# Substitutions in a minibinder against an Omnitrophica flavoprotein domain

The target was a DNA/pantothenate metabolism flavoprotein C-terminal domain-containing protein from an Omnitrophica bacterium, possibly represented by a single domain. Its site consisted mainly of strands, bordered by loops and helices.

Target sequence: MVRPKKIRVLVTAGPTWVRIDRVRVLTNLFSGRTGFLIAKFLKDKGFPTTLLLGPARFISEAKGLNLIRFKYFEELRSLIKKELKGRAYKVVIHSAAVSDYKPLKVYKGKISSSQDRLLIELKPTPKIIKEIRRIRPDIYLIQFKLEVGETKNKLIDKAYKSLLENNSDLVVANDLKDIRGSGHRAYLIDREKNVEVIRGRRDLAQKLFRVVKKLGRENV

Starting 63-residue binder: MKVKDDNLVIEFIKEDGKIKGYVYYKNKLIADFELSKDGKAELYIMIDDELVILYFILSSSSF

Co-folded model of the target and the binder:
């Protein structure tokens, strides 16, 4: 008996760095643990899973997980393009916390502490989420969206707007206050603006597994 | 008309052995911060209703 072929999943997780000078970087504090747990859960459920993981301070190895590490924004950008062109991924879970800005020029040396004043101009980075959709219009794209200080309704509205702007299929929305709490509440929002409440990392992984499982049965 | 009005400018000022930072968007001050002794700062700032997170860290070991 021939088993149905499991769909292939690409997960991005963790922060990116952009250089300021030889020794300093801009980044963010998101560890990539949530994206790692999702990737591990999907792999343990039998889905071929590649994880692109940024700098992490937790144990990030799992048997059978295709783990590729990066540090810098351009490394992640290049890896994503390579993977999307080289493999038949059906699902992309883009949970990486990519840098939104980079210096106009990278300073060649360490910025001297003897200077009393220094100005650094930063320009917006290319939007990786939009590039993913452009390279692969056919994939199921799962986006993450973080907000600060929003009510439930405003958080949902902003995340839904972002989903439409990026032509994503699903968005996982958090407010910073809910990440710091023990509840880890999030909202899962689809293209029809159906909303499902997520209560913690394990619940998130389970709900995303159900989405991927359904896509594998439909062979979309 | 300047095409680069989407850029940020960060001004670092050394005062009393500390380094303070000031973030400008469209020539307006939108945030300020102080670097820790090891050159770290974490910023959560709103730019055109979008959350931008900036964290300065050392990319190499201490000396």

Binder strand 1 initially paired with the target backbone from D116 to L122, and binder strand 5 with target V25 and T27. All structures and binding effects were computed rather than measured, and may be mistaken. Each trial made substitutions in the best binder so far, the incumbent, and was compared with it.

## Trial 1: I10V+I47V+S60I

When introduced into the starting binder, I10V+I47V+S60I had no appreciable effect on predicted binding. Binder V10 kept the backbone hydrogen bond to target I120 and the packing on target L122, suggesting that a smaller branched side chain sufficed. Binder V47 largely withdrew from target Y101, and I60 only grazed target V23. The starting design remained the incumbent.

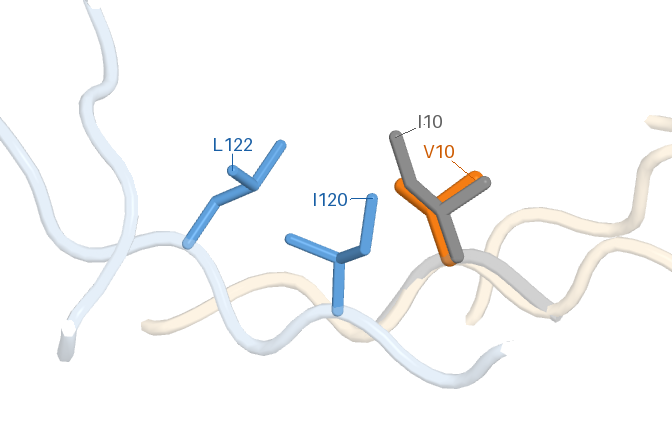
I10V beside target I120 and L122, with the old side chain gray, the new one orange and target residues blue. In every panel, a dashed line is a polar contact in that particular model; only those that persist from model to model count as bonds in the text.

## Trial 2: L8E+S60A

With L8E+S60A in place, predicted binding fell sharply. No reliable complex emerged, and the variant was discarded. Binder L8 had lain against target Y101 and L122, whereas S60 had no stable partner. The cost of burying a carboxylate against those hydrophobic side chains was a plausible cause.

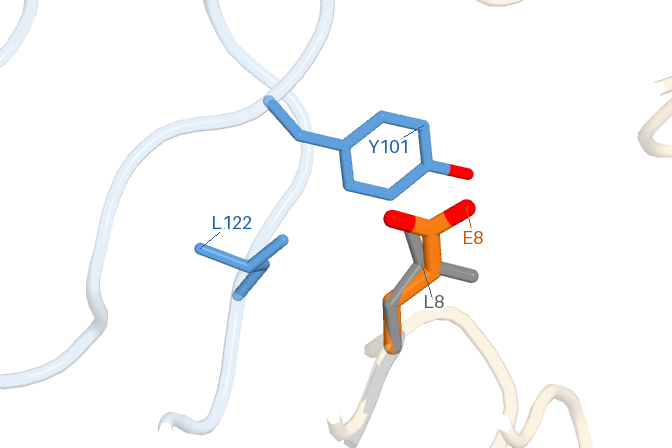
L8E with target Y101 and L122.

## Trial 3: L8W+I57T

The L8W+I57T variant was expected to bind far more weakly than the incumbent. It too could not be placed with confidence and was dropped. Tryptophan may have been too bulky beside target Y101 and L122, while threonine put a hydroxyl where binder I57 had rested on target V25 and T27. Either could have contributed.

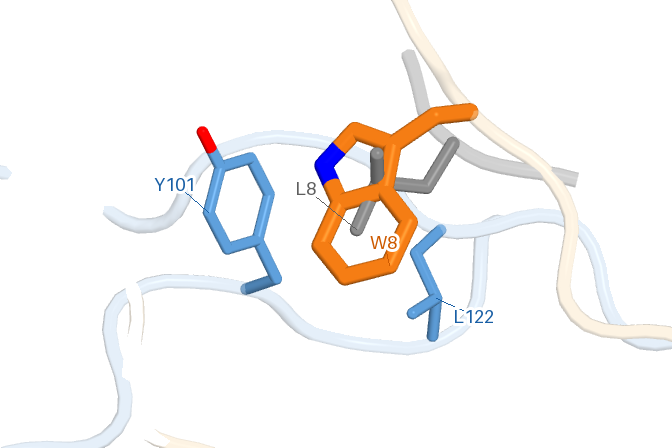
L8W with target Y101 and L122.

## Trial 4: N7H+E42D

N7H+E42D was predicted to favor complex formation. Binder H7 preserved the hydrogen bond to target E121, and D42 still lay against target L29, so these positions offered little explanation. Elsewhere, binder V3 met target E121, L54 met target L26 and S62 hydrogen-bonded to target R24, although binder K14 lost its bond to target S113. This variant became the incumbent.

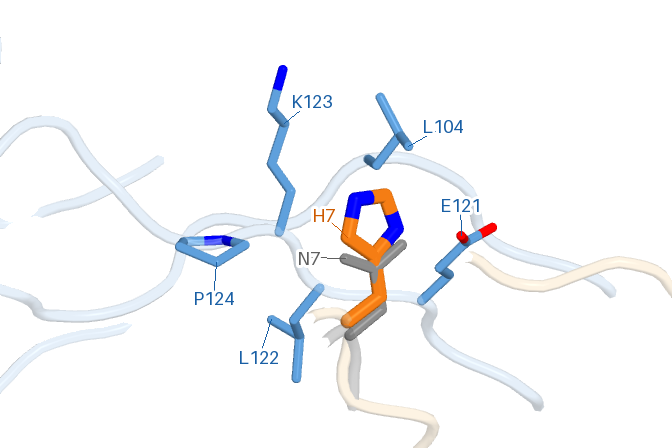
N7H with target L104 and E121 to P124.

## Trial 5: L8R+E15K+I53L

When introduced into this binder, L8R+E15K+I53L severely impaired modelled binding. Binder R8 hydrogen-bonded to target Y101, but brought charge into a largely hydrophobic spot. Binder K15 lost the glutamate's bond to target Q115, L53 lost contact with target F30, and binder K40 approached the similarly charged target R57. No single cause could be isolated, and the incumbent stood.

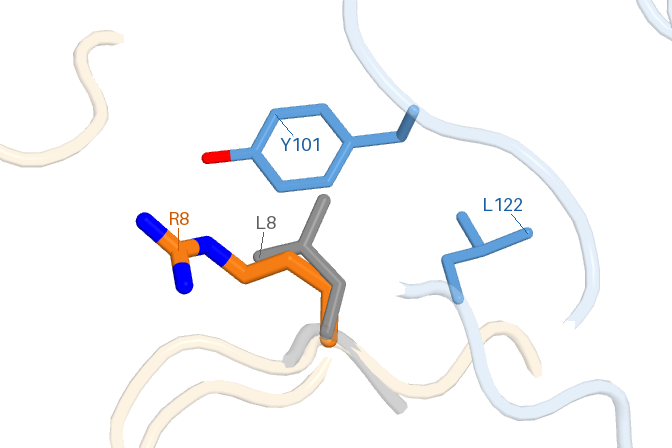
L8R with target Y101 and L122.

## Trial 6: L51P+L58F

With L51P+L58F in place, predicted binding rose. Binder F58 retained contact with target L118 and also reached target R24, whose guanidinium group could suit an aromatic neighbor. Binder P51 stayed on target E147 and V148, while binder I53 took over the contact with target L146. Binder Y44 and F56 gained packing on target R180 and I20, respectively. Both substitutions were carried forward, their separate contributions unresolved.

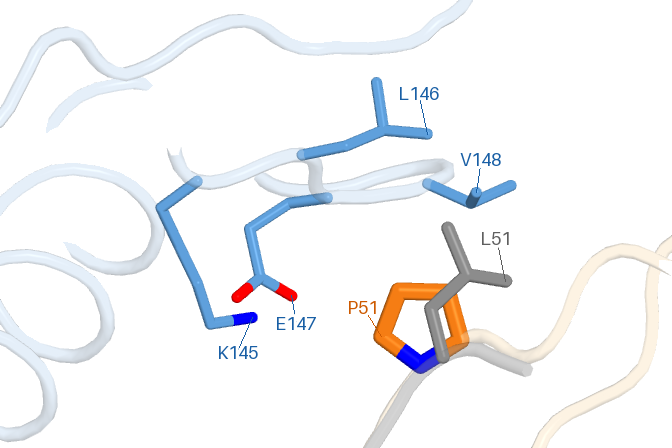
L51P with target K145, L146, E147 and V148.

## Trial 7: F12W+S62G

The F12W+S62G variant was predicted to bind much more weakly than the incumbent. Both new residues preserved their predecessors' contacts, W12 with target L118 and I120, and G62 with target R24. However, binder V9, I13 and E15 lost interactions with target L119, I111 and Q115, respectively. The larger ring may have disturbed strand 1, outweighing packing gained elsewhere. Neither substitution was kept.

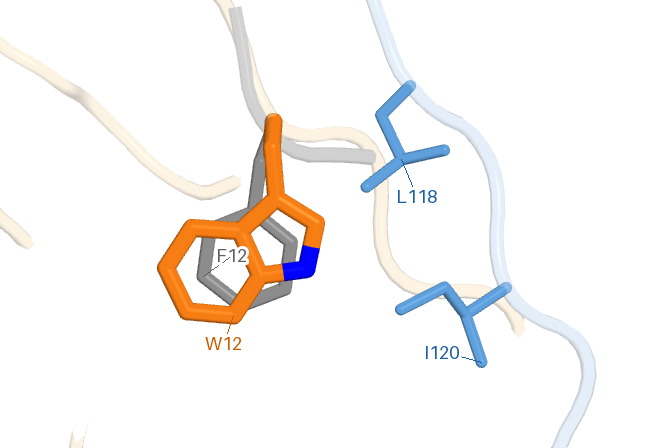
F12W with target L118 and I120.

## Trial 8: M1L+D6N+V9L

M1L+D6N+V9L favored complex formation in the predictions. Binder L9 spanned target L119 and E121, where valine had reached only L119. Binder residue 1 moved from target L119 to Y107, N6 remained on target P124, and S60 gained contact with target V23. Broader packing could have explained the improvement, and all three substitutions entered the incumbent.

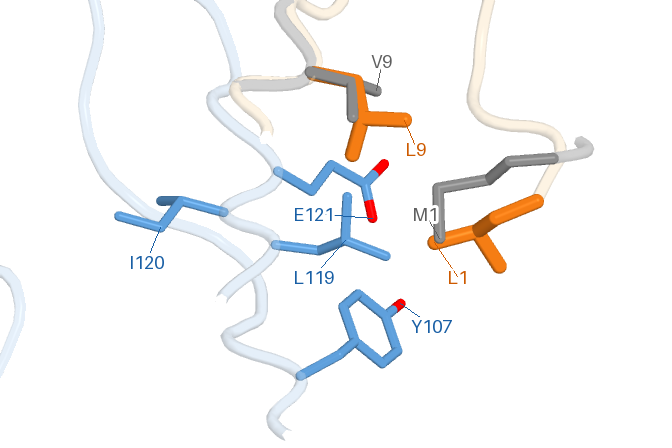
V9L and M1L with target Y107, L119, I120 and E121.

## Trial 9: E11D+L54V

When introduced together, E11D+L54V impaired predicted binding. Binder D11 maintained the salt bridge to target R117, and V54 still touched target L26. Nearby, binder F56 lost target I20 while I57 gained target V25. Shortening residue 54 may have altered the seating of strand 5, although the contacts gave no clear explanation. The incumbent was retained.

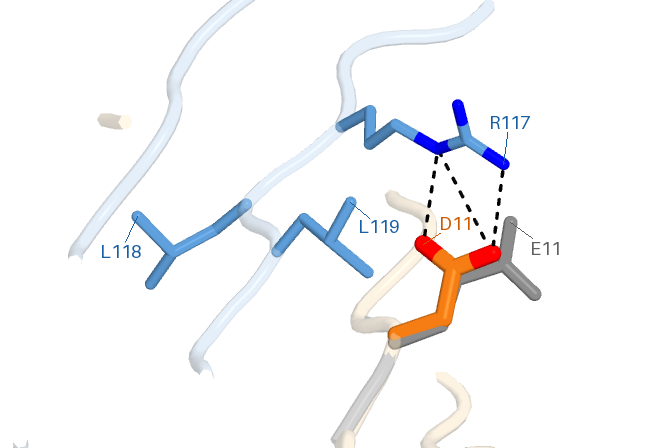
E11D with target R117, L118 and L119.

## Trial 10: K4A+H7N+D42E

With K4A+H7N+D42E in place, computed binding stayed level. Binder residue 4 remained marginal to the interface, N7 kept the hydrogen bond to target E121, and E42 formed the same salt bridge to target R180 that D42 had by then acquired. Reversing the substitutions of trial 4 thus carried no evident cost in this setting. The incumbent kept K4, H7 and D42.

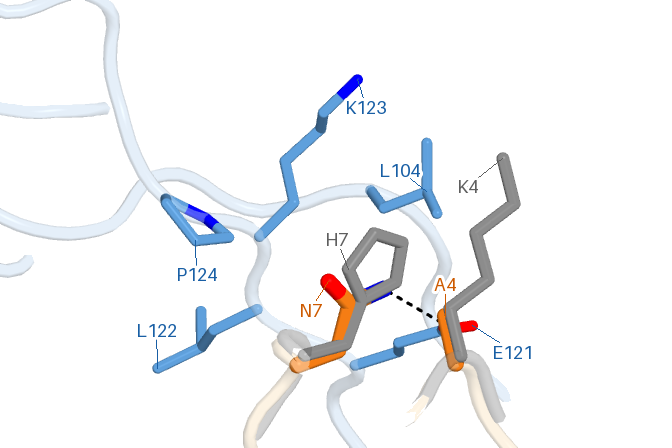
H7N and K4A with target L104 and E121 to P124.

## Trial 11: E11K+E50Q+F56N

The E11K+E50Q+F56N variant was expected to show far weaker binding than the incumbent. Binder K11 replaced a salt bridge with a like charge beside target R117, and Q50 reduced the salt bridge with target K145 to a hydrogen bond. Binder N56 bonded to the backbone of target T27 but surrendered packing on target I20 and L26. Both electrostatic and hydrophobic losses probably mattered, and the variant was rejected.

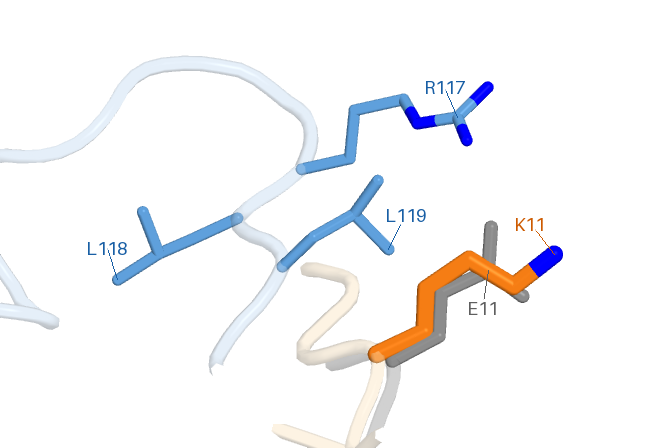
E11K with target R117, L118 and L119.

## Trial 12: N6D+I10V

N6D+I10V was predicted to leave complex formation essentially unaffected. Binder D6 still rested on target P124, and V10 again preserved the interactions with target I120 and L122. Binder D42 and Y44 lost polar links to target R180, perhaps offset by new packing of binder I57 on target V25 and T27. The incumbent was unchanged.

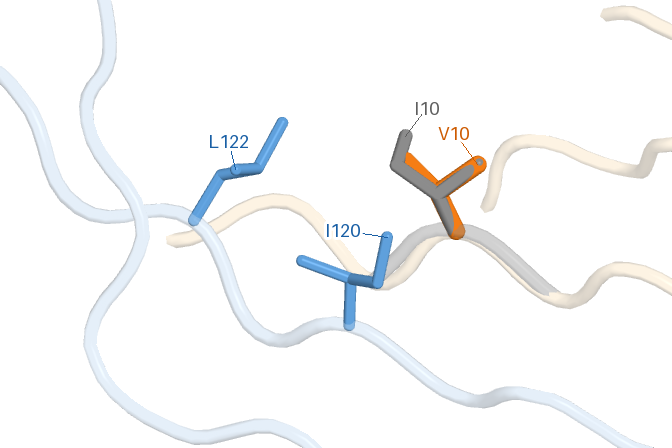
I10V with target I120 and L122.

## Trial 13: E50L+L54N

When introduced into the incumbent, E50L+L54N greatly impaired modelled binding. Binder L50 escaped the like charge of target E147, but forfeited the salt bridge to target K145 and found no lasting partner. Binder N54 left target L26 for L29. Removing a paired charge and making a hydrophobic contact polar were both plausible penalties, and neither substitution was adopted.

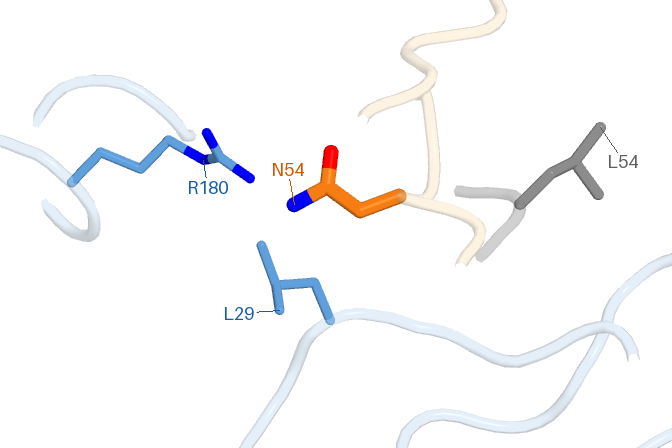
L54N with target L29 and R180, the old binder overlaid on the new pose.

## Trial 14: V3H+F12A+L54S

With V3H+F12A+L54S in place, predicted binding fell steeply. Binder H3 stayed on target E121. Binder A12 kept its backbone bond but no longer packed against target L118 and I120, while S54 lost target L26 and merely brushed target T27 and N28. Backbone pairing apparently could not compensate for the missing hydrophobic surface. The incumbent stood.

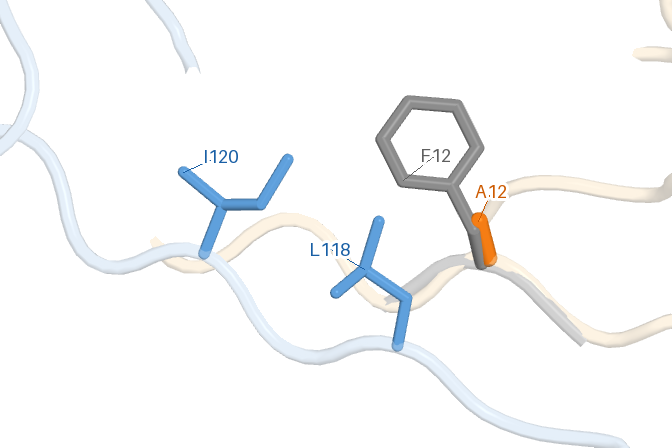
F12A with target L118 and I120.

## Trial 15: I10V+F56Q

The I10V+F56Q variant was predicted to bind more weakly than the incumbent. Binder V10 kept its contacts, and its presence in two neutral trials made F56Q the likelier cause. Binder Q56 still reached target I20 and L26, but a polar amide presumably suited those aliphatic side chains less well than a phenyl ring. The variant was set aside.

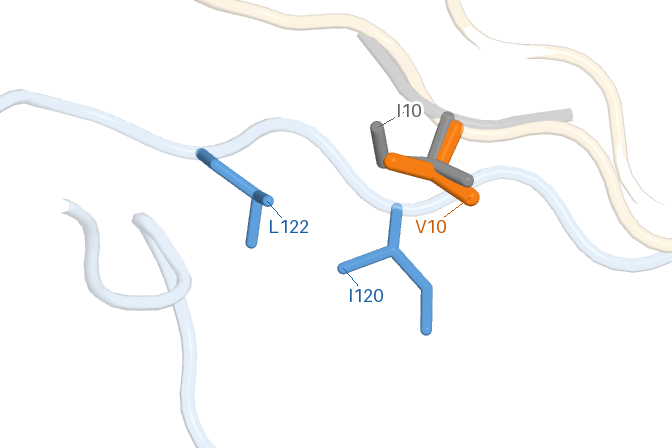
I10V with target I120 and L122.

## Trial 16: N6D+E11D+E15M

N6D+E11D+E15M left predicted complex formation about the same. Binder D6 remained on target P124, D11 retained the salt bridge to target R117, and M15 lay against target Q115 without the former hydrogen bond. The tolerance of E11D here pointed to L54V as the probable liability in trial 9. The incumbent was retained.

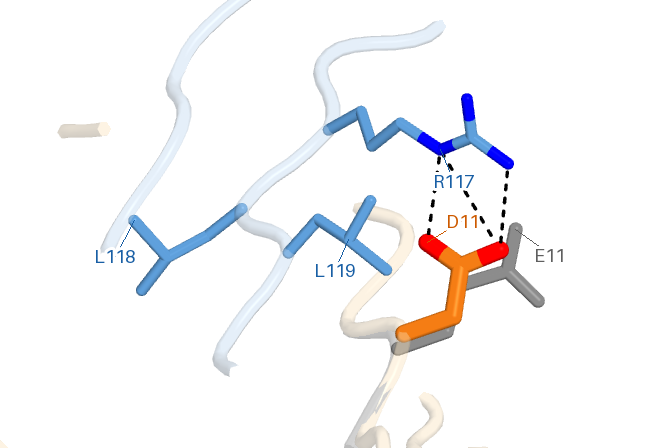
E11D with target R117, L118 and L119.

## The combined design: M1L+D6N+N7H+V9L+E42D+L51P+L58F

The best design was the incumbent established in trial 8, which also carried the substitutions of trials 4 and 6. It was predicted to bind far better than the starting design, with a confidently modelled interface.

Final sequence: LKVKDNHLLIEFIKEDGKIKGYVYYKNKLIADFELSKDGKADLYIMIDDEPVILYFIFSSSSF

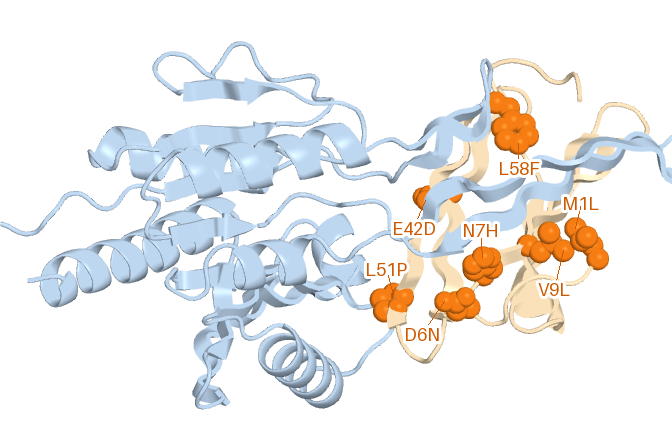
The final complex, with the target pale blue, the binder pale orange and side chains differing from the start as orange spheres.

The predictions favored a binder that paired strands 1 and 5 with the target backbone and supported them with fitted hydrophobic side chains. On strand 1, these were L8 against target Y101 and L122, and F12 against target L118 and I120. On strand 5, they were L54 and F56 around target L26 and I20. Binder L9, P51 and F58 belonged to improved variants, although no substitution was tested alone.

Acidic binder residues at 11, 42 and 50 complemented target R117, R180 and K145, respectively, and either aspartate or glutamate appeared acceptable at 11 and 42. Binder position 6 tolerated aspartate or asparagine, and position 10 isoleucine or valine. The predictions disfavored variants with charge or tryptophan at binder position 8, alanine or tryptophan at 12, smaller or polar residues at 54, amides at 56, or loss of the negative charge at 11 or 50.